A nanobody against a Photobacterium single-stranded DNA-binding protein

How does a small binder hold on to a patch of leucines and isoleucines bordered by charges? Burying hydrocarbon is favorable when the shapes match, but a polar group that gives up its water needs a new partner. That is the problem posed by this site on single-stranded DNA-binding protein from Photobacterium. All structures and binding effects here are computed estimates, and none has been tested by experiment.

The target sequence, possibly one domain of the protein, is: MQNLLSIDGDLITCRVMSVRVKQGTNGPFGSINVVTQRRKNNPEYSQNNLNVSKYIYCDEYYWVNISGAIAKKLVQNPQGLNSGDELIIKYEAGQYIKTGDQYPIITMQAKSILLHITKVELDCLKHNFPKQRNYSSKHNQVSQYANVPQKYNSPPTDRWSSQPA

The starting nanobody, of 120 residues, is: EVQLVESGGGLVQAGGSLRLSCAASGFTSRILATTWYRQAPGKEREWVAAINYKGNTFYADSVKGRFTISRDNSKNTVYLQMNSLKPEDTAVYYCNVYRLLPDGRLKDYWGQGTQVTVSS

Structure prediction before any mutation:
Amino acid sequence: MQNLLSIDGDLITCRVMSVRVKQGTNGPFGSINVVTQRRKNNPEYSQNNLNVSKYIYCDEYYWVNISGAIAKKLVQNPQGLNSGDELIIKYEAGQYIKTGDQYPIITMQAKSILLHITKVELDCLKHNFPKQRNYSSKHNQVSQYANVPQKYNSPPTDRWSSQPA
Amino acid sequence: EVQLVESGGGLVQAGGSLRLSCAASGFTSRILATTWYRQAPGKEREWVAAINYKGNTFYADSVKGRFTISRDNSKNTVYLQMNSLKPEDTAVYYCNVYRLLPDGRLKDYWGQGTQVTVSS
């Protein structure tokens, strides 16, 4: 008996790093490499050092699988989603353990793209953003941590690794 | 800073309707998406619906055809019209807003939630 835990309701806000899409025999499929940020307590913040922000934001990288209508649009127009674009994706999470491995591989399947902002649109919106008051701009923070090794999910199929460009 | 206030929750019998409101105040420029989540006791938080700045709307399968999300830009308010309510819709409903920051990142903001209780 196999019991699969399906978790519905999660969204990921992310920036596109790369897109891989292909027309397969069972329909179009692919994956999107994305970066998102996770808030963590700043290890330098303490009662003895209040000169730094309480929180820092660390980059995390994921592969989000795509299929169906999302993949079909990208097979037909590969320039429809590019590096630097930002997305809000509704996904379904899962996991599996490769034969011989001790830890699971996280899977993420895109169910819909709730927001897609191209890099061009982002640049235009930034130029039209109203000026913030000085005290508001002092609260912005940027991640300063170096990249950590990828220990998250991998692309969905070995067919990607064995096929020519 | 963006502040969100949900309202419109309450007790209703199955088959009834409620309209939730999410009113945004503060620095509300460049709000690019608003979403509704819900959380029932003992369960994980569940996404319900979304509307983006282009006016596109999205729904979880469990609420399609019964719930409608809409926006009134003049009031900086997003609504969730909930019809044909079921006991399974009982939850605290939260709105969540995604705003574009000057550095190009999207940041989300959460309200405190409004209780919806559907009796059989």
């Amino acid at each position: 008996m196999q019991n699969l835990l399906s978790i519905d309701g999660d969204l990921i806000t992310c920036r596109v790093m790369s897109v891989r899409v292909k027309q397969g025999t069972n329909g179009p499929f692919g994956s999107i490499n994305v970066v998102t940020q996770r808030r963590k307590n700043n290890p330098e913040y303490s009662q003895n050092n209040l000169n730094v922000s309480k929180y820092i934001y660390c980059d995390e990288y994921y592969w989000v699988n795509i299929s169906g209508a999302i993949a079909k649009k990208l097979v037909q127009n590969p320039q429809g989603l590019n590096s630097g674009d930002e997305l809000i994706i509704k996904y379904e999470a899962g996991q599996y353990i490769k034969t011989g491995d001790q830890y699971p591989i996280i899977t993420m399947q895109a169910k819909s793209i709730l927001l897609h902002i191209t890099k061009v649109e982002l640049d235009c919106l930034k130029h039209n953003f109203p000026k913030q008051r000085n005290y508001s701009s002092k609260h912005n923070q940027v991640s300063q941590y170096a990249n950590v090794p990828q220990k998250y999910n991998s692309p969905p199929t070995d067919r990607w690794s064995s096929q020519p460009a | 800073e963006v502040q969100l206030v949900e309202s419109g929750g309450g007790l209703v019998q199955a088959g009834g309707s409620l309209r939730l409101s999410c009113a945004a105040s503060g620095f509300t420029s460049r709000i690019l998406a608003t979403t509704w989540y819900r959380q029932a006791p003992g369960k994980e938080r569940e996404w319900v619906a979304a509307i983006n700045y282009k006016g596109n709307t999205f729904y979880a399968d469990s609420v399609k055809g019964r719930f409608t999300i809409s926006r009134d830009n003049s009031k900086n308010t997003v609504y969730l019209q909930m019809n044909s309510l079921k006991p399974e819709d009982t939850a605290v409903y939260y709105c969540n807003v995604y705003r574009l920051l000057p550095d190009g990142r999207l940041k989300d903001y959460w309200g405190q939630g409004t209780q919806v209780t559907v009796s059989s």

Numbering runs sequentially along each chain and follows no antibody scheme. The target offers strand residues Leu11, Ile88, Leu114, Leu115 and Ile117, helical Glu121, Leu122 and Leu125, and Phe129 in a loop. The nanobody meets them with its three binding loops, CDR1 to CDR3, and part of its framework. Each trial is made on, and compared with, the best design so far, called the reference.

1. Should N56S be avoided? No, it is predicted to boost binding. Neither asparagine nor the smaller serine at this CDR2 position touches the target steadily. The pose shifts, however: the binder's Pro102 comes to rest on target Phe129, while its Asn52 stops packing against target Leu115. Any benefit is presumably indirect, since the replaced residue's contacts cannot explain it. Ser56 enters the reference.

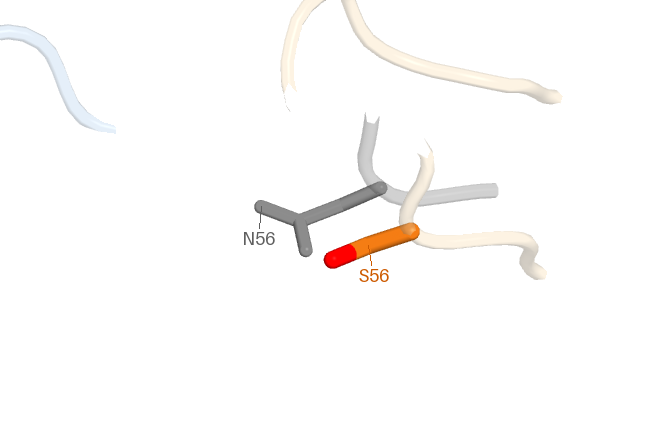
N56S, with no target residue near enough to draw; in the close-ups, old side chains are gray, new ones orange and target residues blue. Here and below, any dashes link polar atoms that lie close in one sampled model; the text counts only contacts that most of the models share.

2. Is the L106Y+D108E variant expected to keep, gain or lose binding? It is likely to lose binding. In CDR3, Tyr106 retains the leucine's contact with target Thr13 and adds packing and a hydrogen bond to target Glu86. Nearby, Asp108 lies against target Asn3, whereas Glu108 only grazes Asn3, Leu4 and Ser6. The pose shifts, and the binder's Arg30 gains a hydrogen bond to the backbone of target Leu125. Extra hydrogen bonds evidently do not guarantee improvement, perhaps because they merely replace bonds to water. We cannot tell which replacement is responsible, and neither is kept.

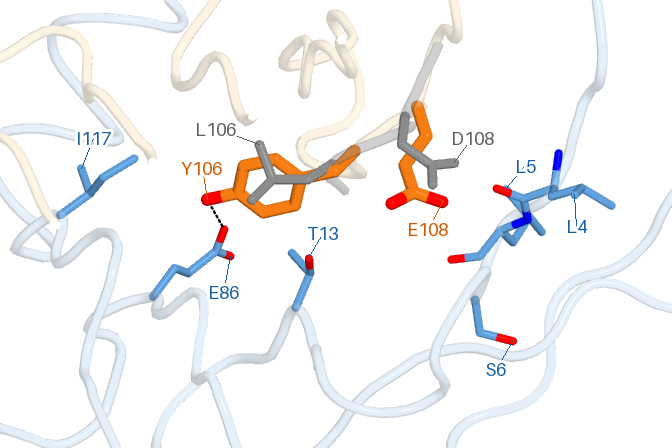
L106Y+D108E, with the old binder laid onto the new pose, near target Leu4, Ser6, Thr13 and Glu86.

3. Gain, loss or no change from D108P? A predicted gain. Proline gives up the aspartate's contact with target Asn3 and finds no steady partner. As the pose adjusts, the binder's Leu106 packs against target Ile117 and its Ser56 hydrogen-bonds to target Asp158, while its Arg45 loses a salt bridge to target Asp8. Proline removes a charge and restricts the backbone, so it may help by setting the shape of CDR3. The reference now carries Ser56 and Pro108.

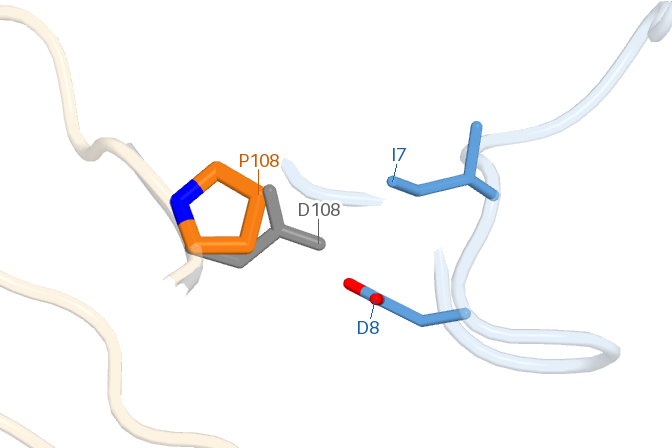
D108P, with the old binder laid onto the new pose, beside target Ile7 and Asp8.

4. What does L32M+A33L do to the strength of the complex? It strengthens it, according to the prediction. In CDR1, Met32 keeps the leucine's contacts with target Leu115 and Ile117 but drops one with Ala146. Ala33 scarcely reaches target Ile88, whereas Leu33 packs against both Ile88 and Leu114. Filling that space with hydrocarbon is a plausible explanation, although the two replacements arrive together and neither can claim the credit alone. Both join the reference.

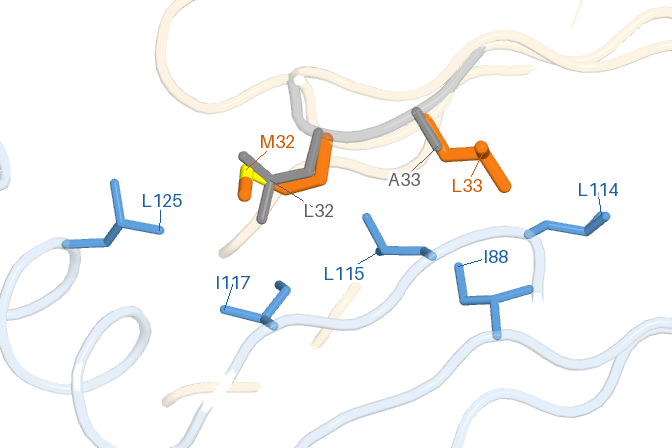
L32M+A33L, with the old binder laid onto the new pose, among target Ile88, Leu114, Leu115 and Ile117.

5. How would you describe the impact of L33F on binding? Negative, most likely. Like leucine, phenylalanine touches target Ile88 and Leu114, and it reaches Leu115 as well. But the pose shifts, and the binder's Met32 and Leu106 both lose Leu115, even as its Tyr98 picks up target Thr13. The rigid ring seems to make its new contact at its neighbors' expense. Leu33 stays.

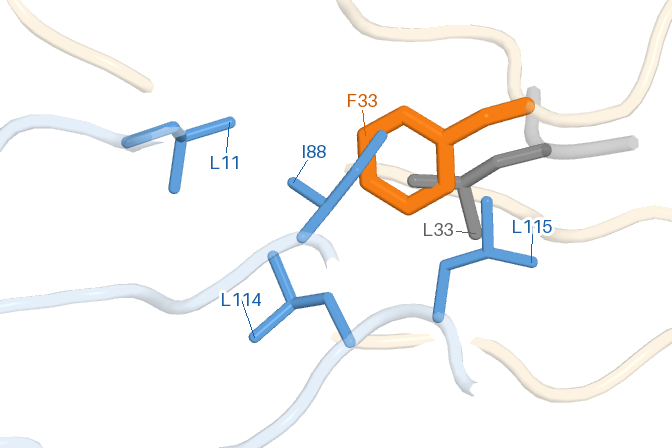
L33F beside target Leu11, Ile88, Leu114 and Leu115.

6. Is the L33H variant worth pursuing for binding? No, it is predicted to bind worse. Histidine contacts the same target residues as leucine, Ile88 and Leu114, but places polar nitrogens against side chains that cannot hydrogen-bond to them. The pose moves, with the binder's Tyr98 gaining target Thr13 and its framework Tyr37 losing target Leu11. Taken with phenylalanine, this suggests that a flat ring fits here less well than a branched aliphatic chain. The reference is unchanged.

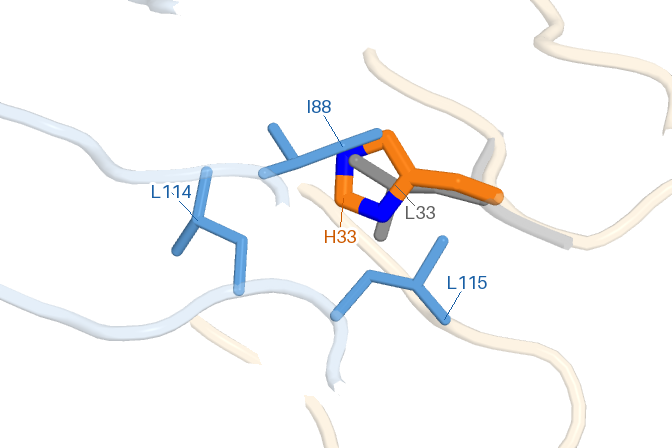
L33H, with the old binder laid onto the new pose, facing target Ile88, Leu114 and Leu115.

7. Should F58I+L100Q be avoided? Yes, predicted binding drops sharply. In the reference, Phe58 of CDR2 rests on target Leu114, and Leu100 of CDR3 on the helical Leu122 and Leu125. The variant yields no reliable pose, so its contacts cannot be described. Removing an aromatic face at one nonpolar patch while bringing an amide to another could disturb both, but their shares of the loss are unknown. The pair is discarded.

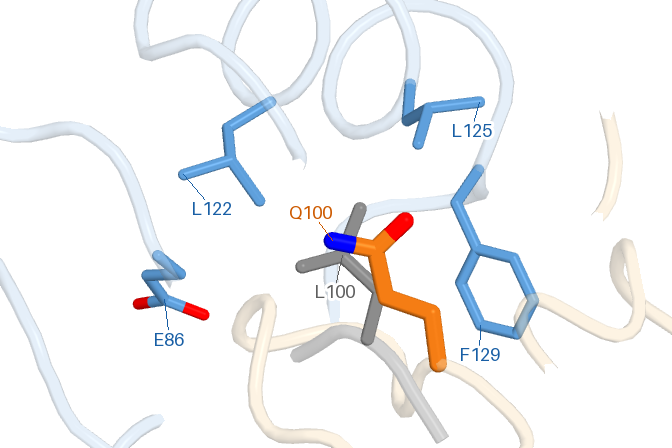
L100Q with target Glu86, Leu122, Leu125 and Phe129.

8. Would you expect L33Y+F58H to keep, gain or lose binding? It is likely to lose a great deal. Tyr33 adds target Leu115 to the leucine's partners, Ile88 and Leu114. His58 stays on Leu114, as phenylalanine does, and hydrogen-bonds to its backbone. The shifted pose brings other gains, including the salt bridge from binder Arg45 to target Asp8. Yet the binder's Met32 and Leu106 lose Leu115, and its Tyr37 loses Leu11. These losses echo the other rings at position 33, though His58 may contribute too. Neither replacement is kept.

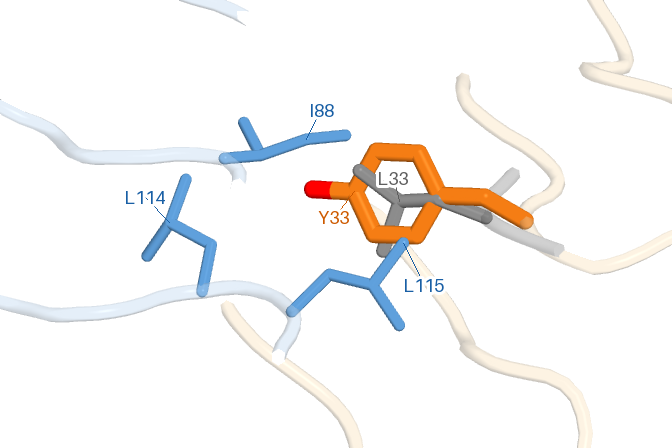
L33Y against target Ile88, Leu114 and Leu115.

9. Gain, loss or no change from L33F+Y53V? A large predicted loss. Phe33 again reaches target Leu115 while the binder's Met32 and Leu106 let go of it. In CDR2, Tyr53 lies on Leu115 and hydrogen-bonds to target Glu121, but valine barely reaches the former and cannot bond to the latter. Since L33F alone costs less, the tyrosine probably matters, its ring and hydroxyl suiting the border between nonpolar and charged surface. The reference stands.

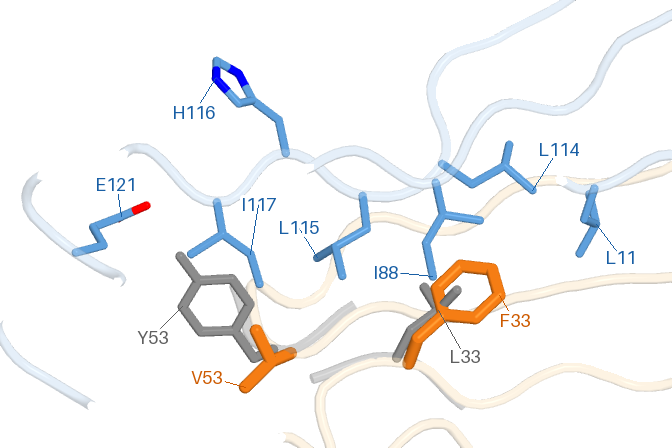
L33F+Y53V near target Ile88, Leu114, Leu115 and Glu121.

10. What does R99V do to the strength of the complex? Nothing notable is predicted. Arg99 in CDR3 only brushes target Phe129, and valine makes no steady contact. The pose shifts and the binder's Arg30 stops packing on target Asn128, at no evident cost. Position 99 appears to contribute little directly, and the reference retains arginine.

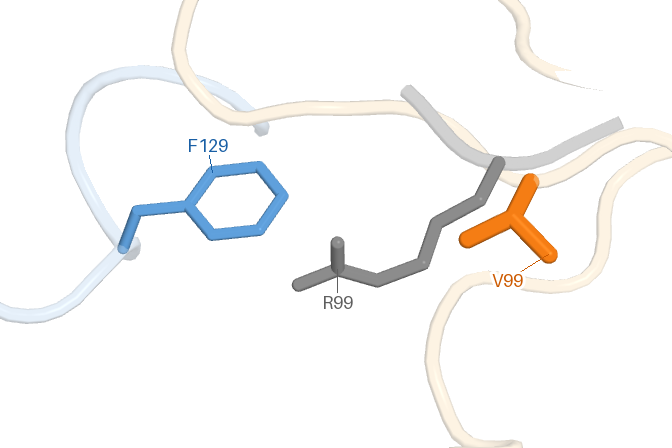
R99V near target Phe129.

11. How would you describe the impact of L33E+N52D? Most likely negative for binding. In the reference, Leu33 packs on target Ile88 and Leu114, and Asn52 of CDR2 hydrogen-bonds to the Leu114 backbone. The variant adopts a different pose, in which Glu33 forms a salt bridge with target Arg20 and both new residues touch target Trp63. Burying carboxylates against the original nonpolar patch would be costly, which may explain the move. The pair is not adopted.

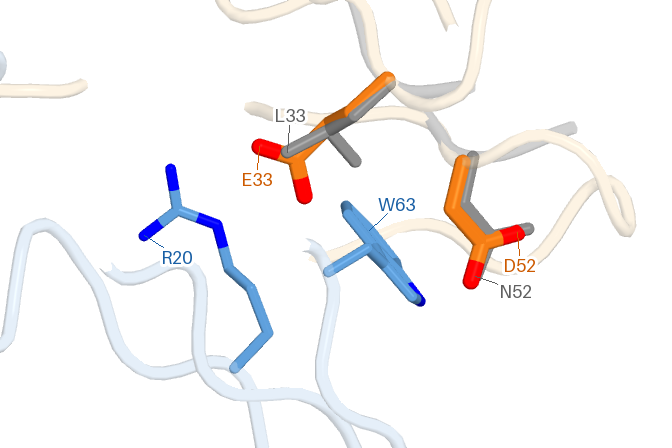
L33E+N52D, with the old binder laid onto the new pose, beside target Arg20 and Trp63.

12. Is F58L+Y98F worth pursuing? No, its modeled binding is weaker. Leu58 still touches target Leu114, and Phe98 in CDR3 keeps the tyrosine's contacts with target Leu11 and Ile88 while adding Thr13. In the shifted pose, the binder's Leu33 gains target Leu115, but its Asn52 loses the hydrogen bond to the Leu114 backbone. That bond, the ring at 58 or the hydroxyl at 98 could each matter, and this trial cannot separate them. Phe58 and Tyr98 remain.

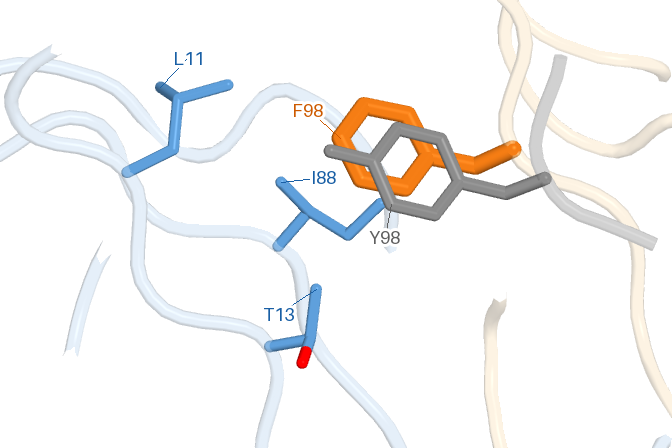
Y98F with target Leu11, Thr13 and Ile88.

13. Should F58W+L100M be avoided? Not necessarily; the prediction is about neutral. Trp58 covers target Leu114 as phenylalanine does, and Met100 preserves the leucine's contacts with target Leu122 and Leu125. The binder's framework Trp47 does lose Leu114. Unlike F58I+L100Q, this pair keeps a large aromatic at one position and a nonpolar chain at the other, which may be why it is tolerated. With no clear gain, the reference is kept.

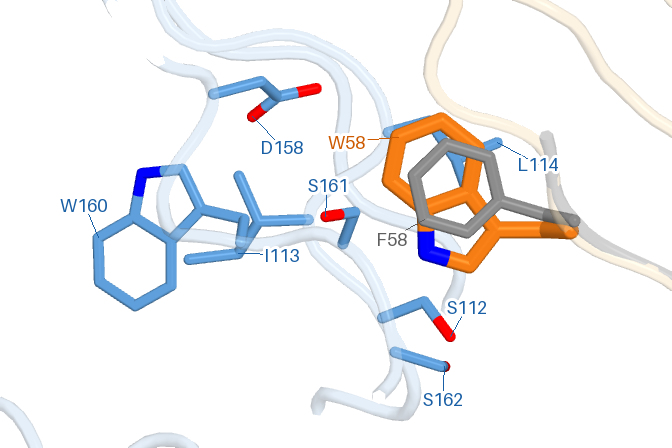
F58W, with the old binder laid onto the new pose, near target Ser112, Ile113, Leu114 and Trp160.

14. Is R30L expected to keep, gain or lose binding? It is likely to keep it. Arg30 in CDR1 hydrogen-bonds to the backbone of target Leu125 and Asn128, and packs against both and Phe129. Leucine retains only Phe129. Perhaps water competes so well for those bonds at the end of the helix that they add little overall. Arg30 stays in the reference.

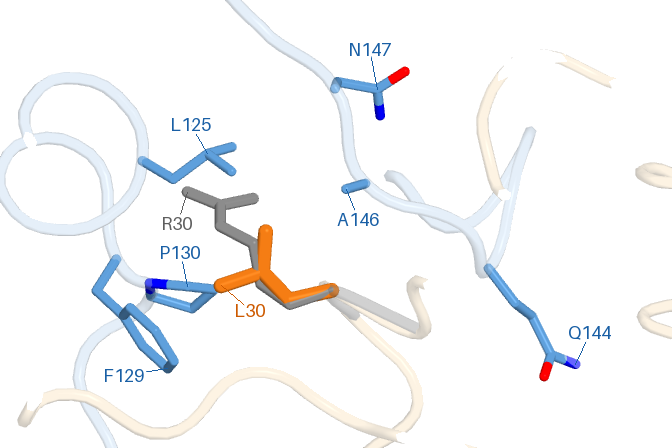
R30L, with the old binder laid onto the new pose, near target Leu125, Phe129 and Pro130.

15. Gain, loss or no change from S29F? Essentially no predicted change. Ser29 in CDR1 has no steady partner, while phenylalanine packs on target Phe129. The pose shifts, however, separating binder Arg30 from target Asn128 and breaking the salt bridge between binder Lys54 and target Glu121. The aromatic contact may simply offset those losses. The replacement is not carried forward.

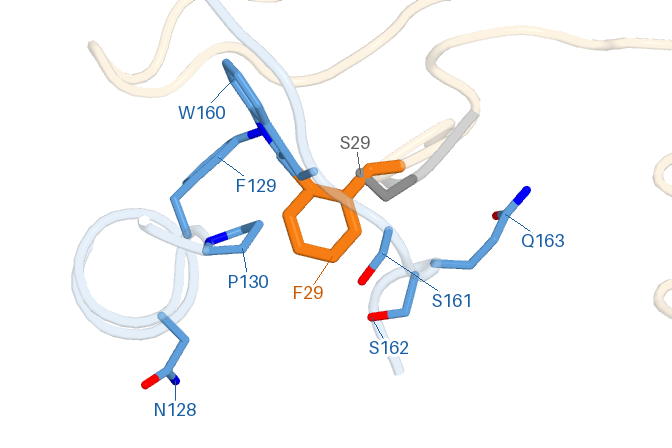
S29F, with the old binder laid onto the new pose, near target Asn128, Phe129 and Pro130.

The best design overall is therefore the reference from trial 4, carrying L32M+A33L+N56S+D108P. It has a confidently modeled interface and is predicted to bind far better than the starting nanobody.

Its sequence is: EVQLVESGGGLVQAGGSLRLSCAASGFTSRIMLTTWYRQAPGKEREWVAAINYKGSTFYADSVKGRFTISRDNSKNTVYLQMNSLKPEDTAVYYCNVYRLLPDGRLKPYWGQGTQVTVSS

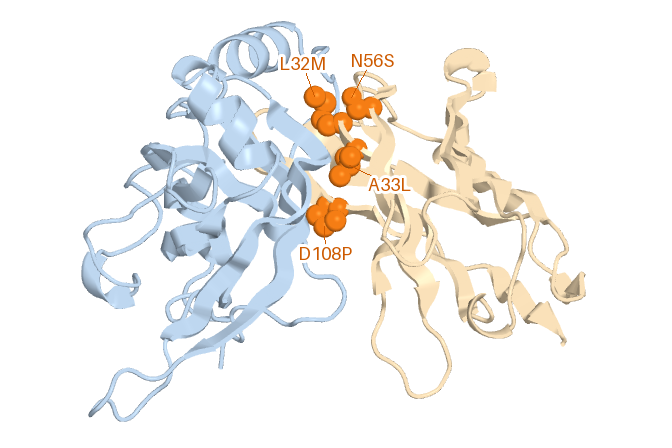
The whole final complex, with the target pale blue, the binder pale orange and side chains that differ from the start shown as orange spheres.

What, then, does this target want? The predictions favor closely fitted nonpolar cover for its strands: binder Leu33 on target Ile88 and Leu114, and Met32 on Leu115 and Ile117, supported by the binder's Tyr37, Trp47, Tyr98 and Leu106. They also appear to favor a large aromatic at binder position 58 and leucine or methionine at 100, against the target helix, although these positions are varied only in pairs of replacements.

Among polar contacts, the favored design keeps binder Asn52 bonded to the target's Leu114 backbone and Tyr53 bonded to Glu121. Ser56 and Pro108 seem to help indirectly, while positions 29, 30 and 99 tolerate the replacements tried. The predictions argue against rings at 33, acids at 33 and 52 together, and shortening Tyr53 to valine. Above all, they favor side chains that fit without displacing their neighbors, since an added contact alone is no assurance of improvement.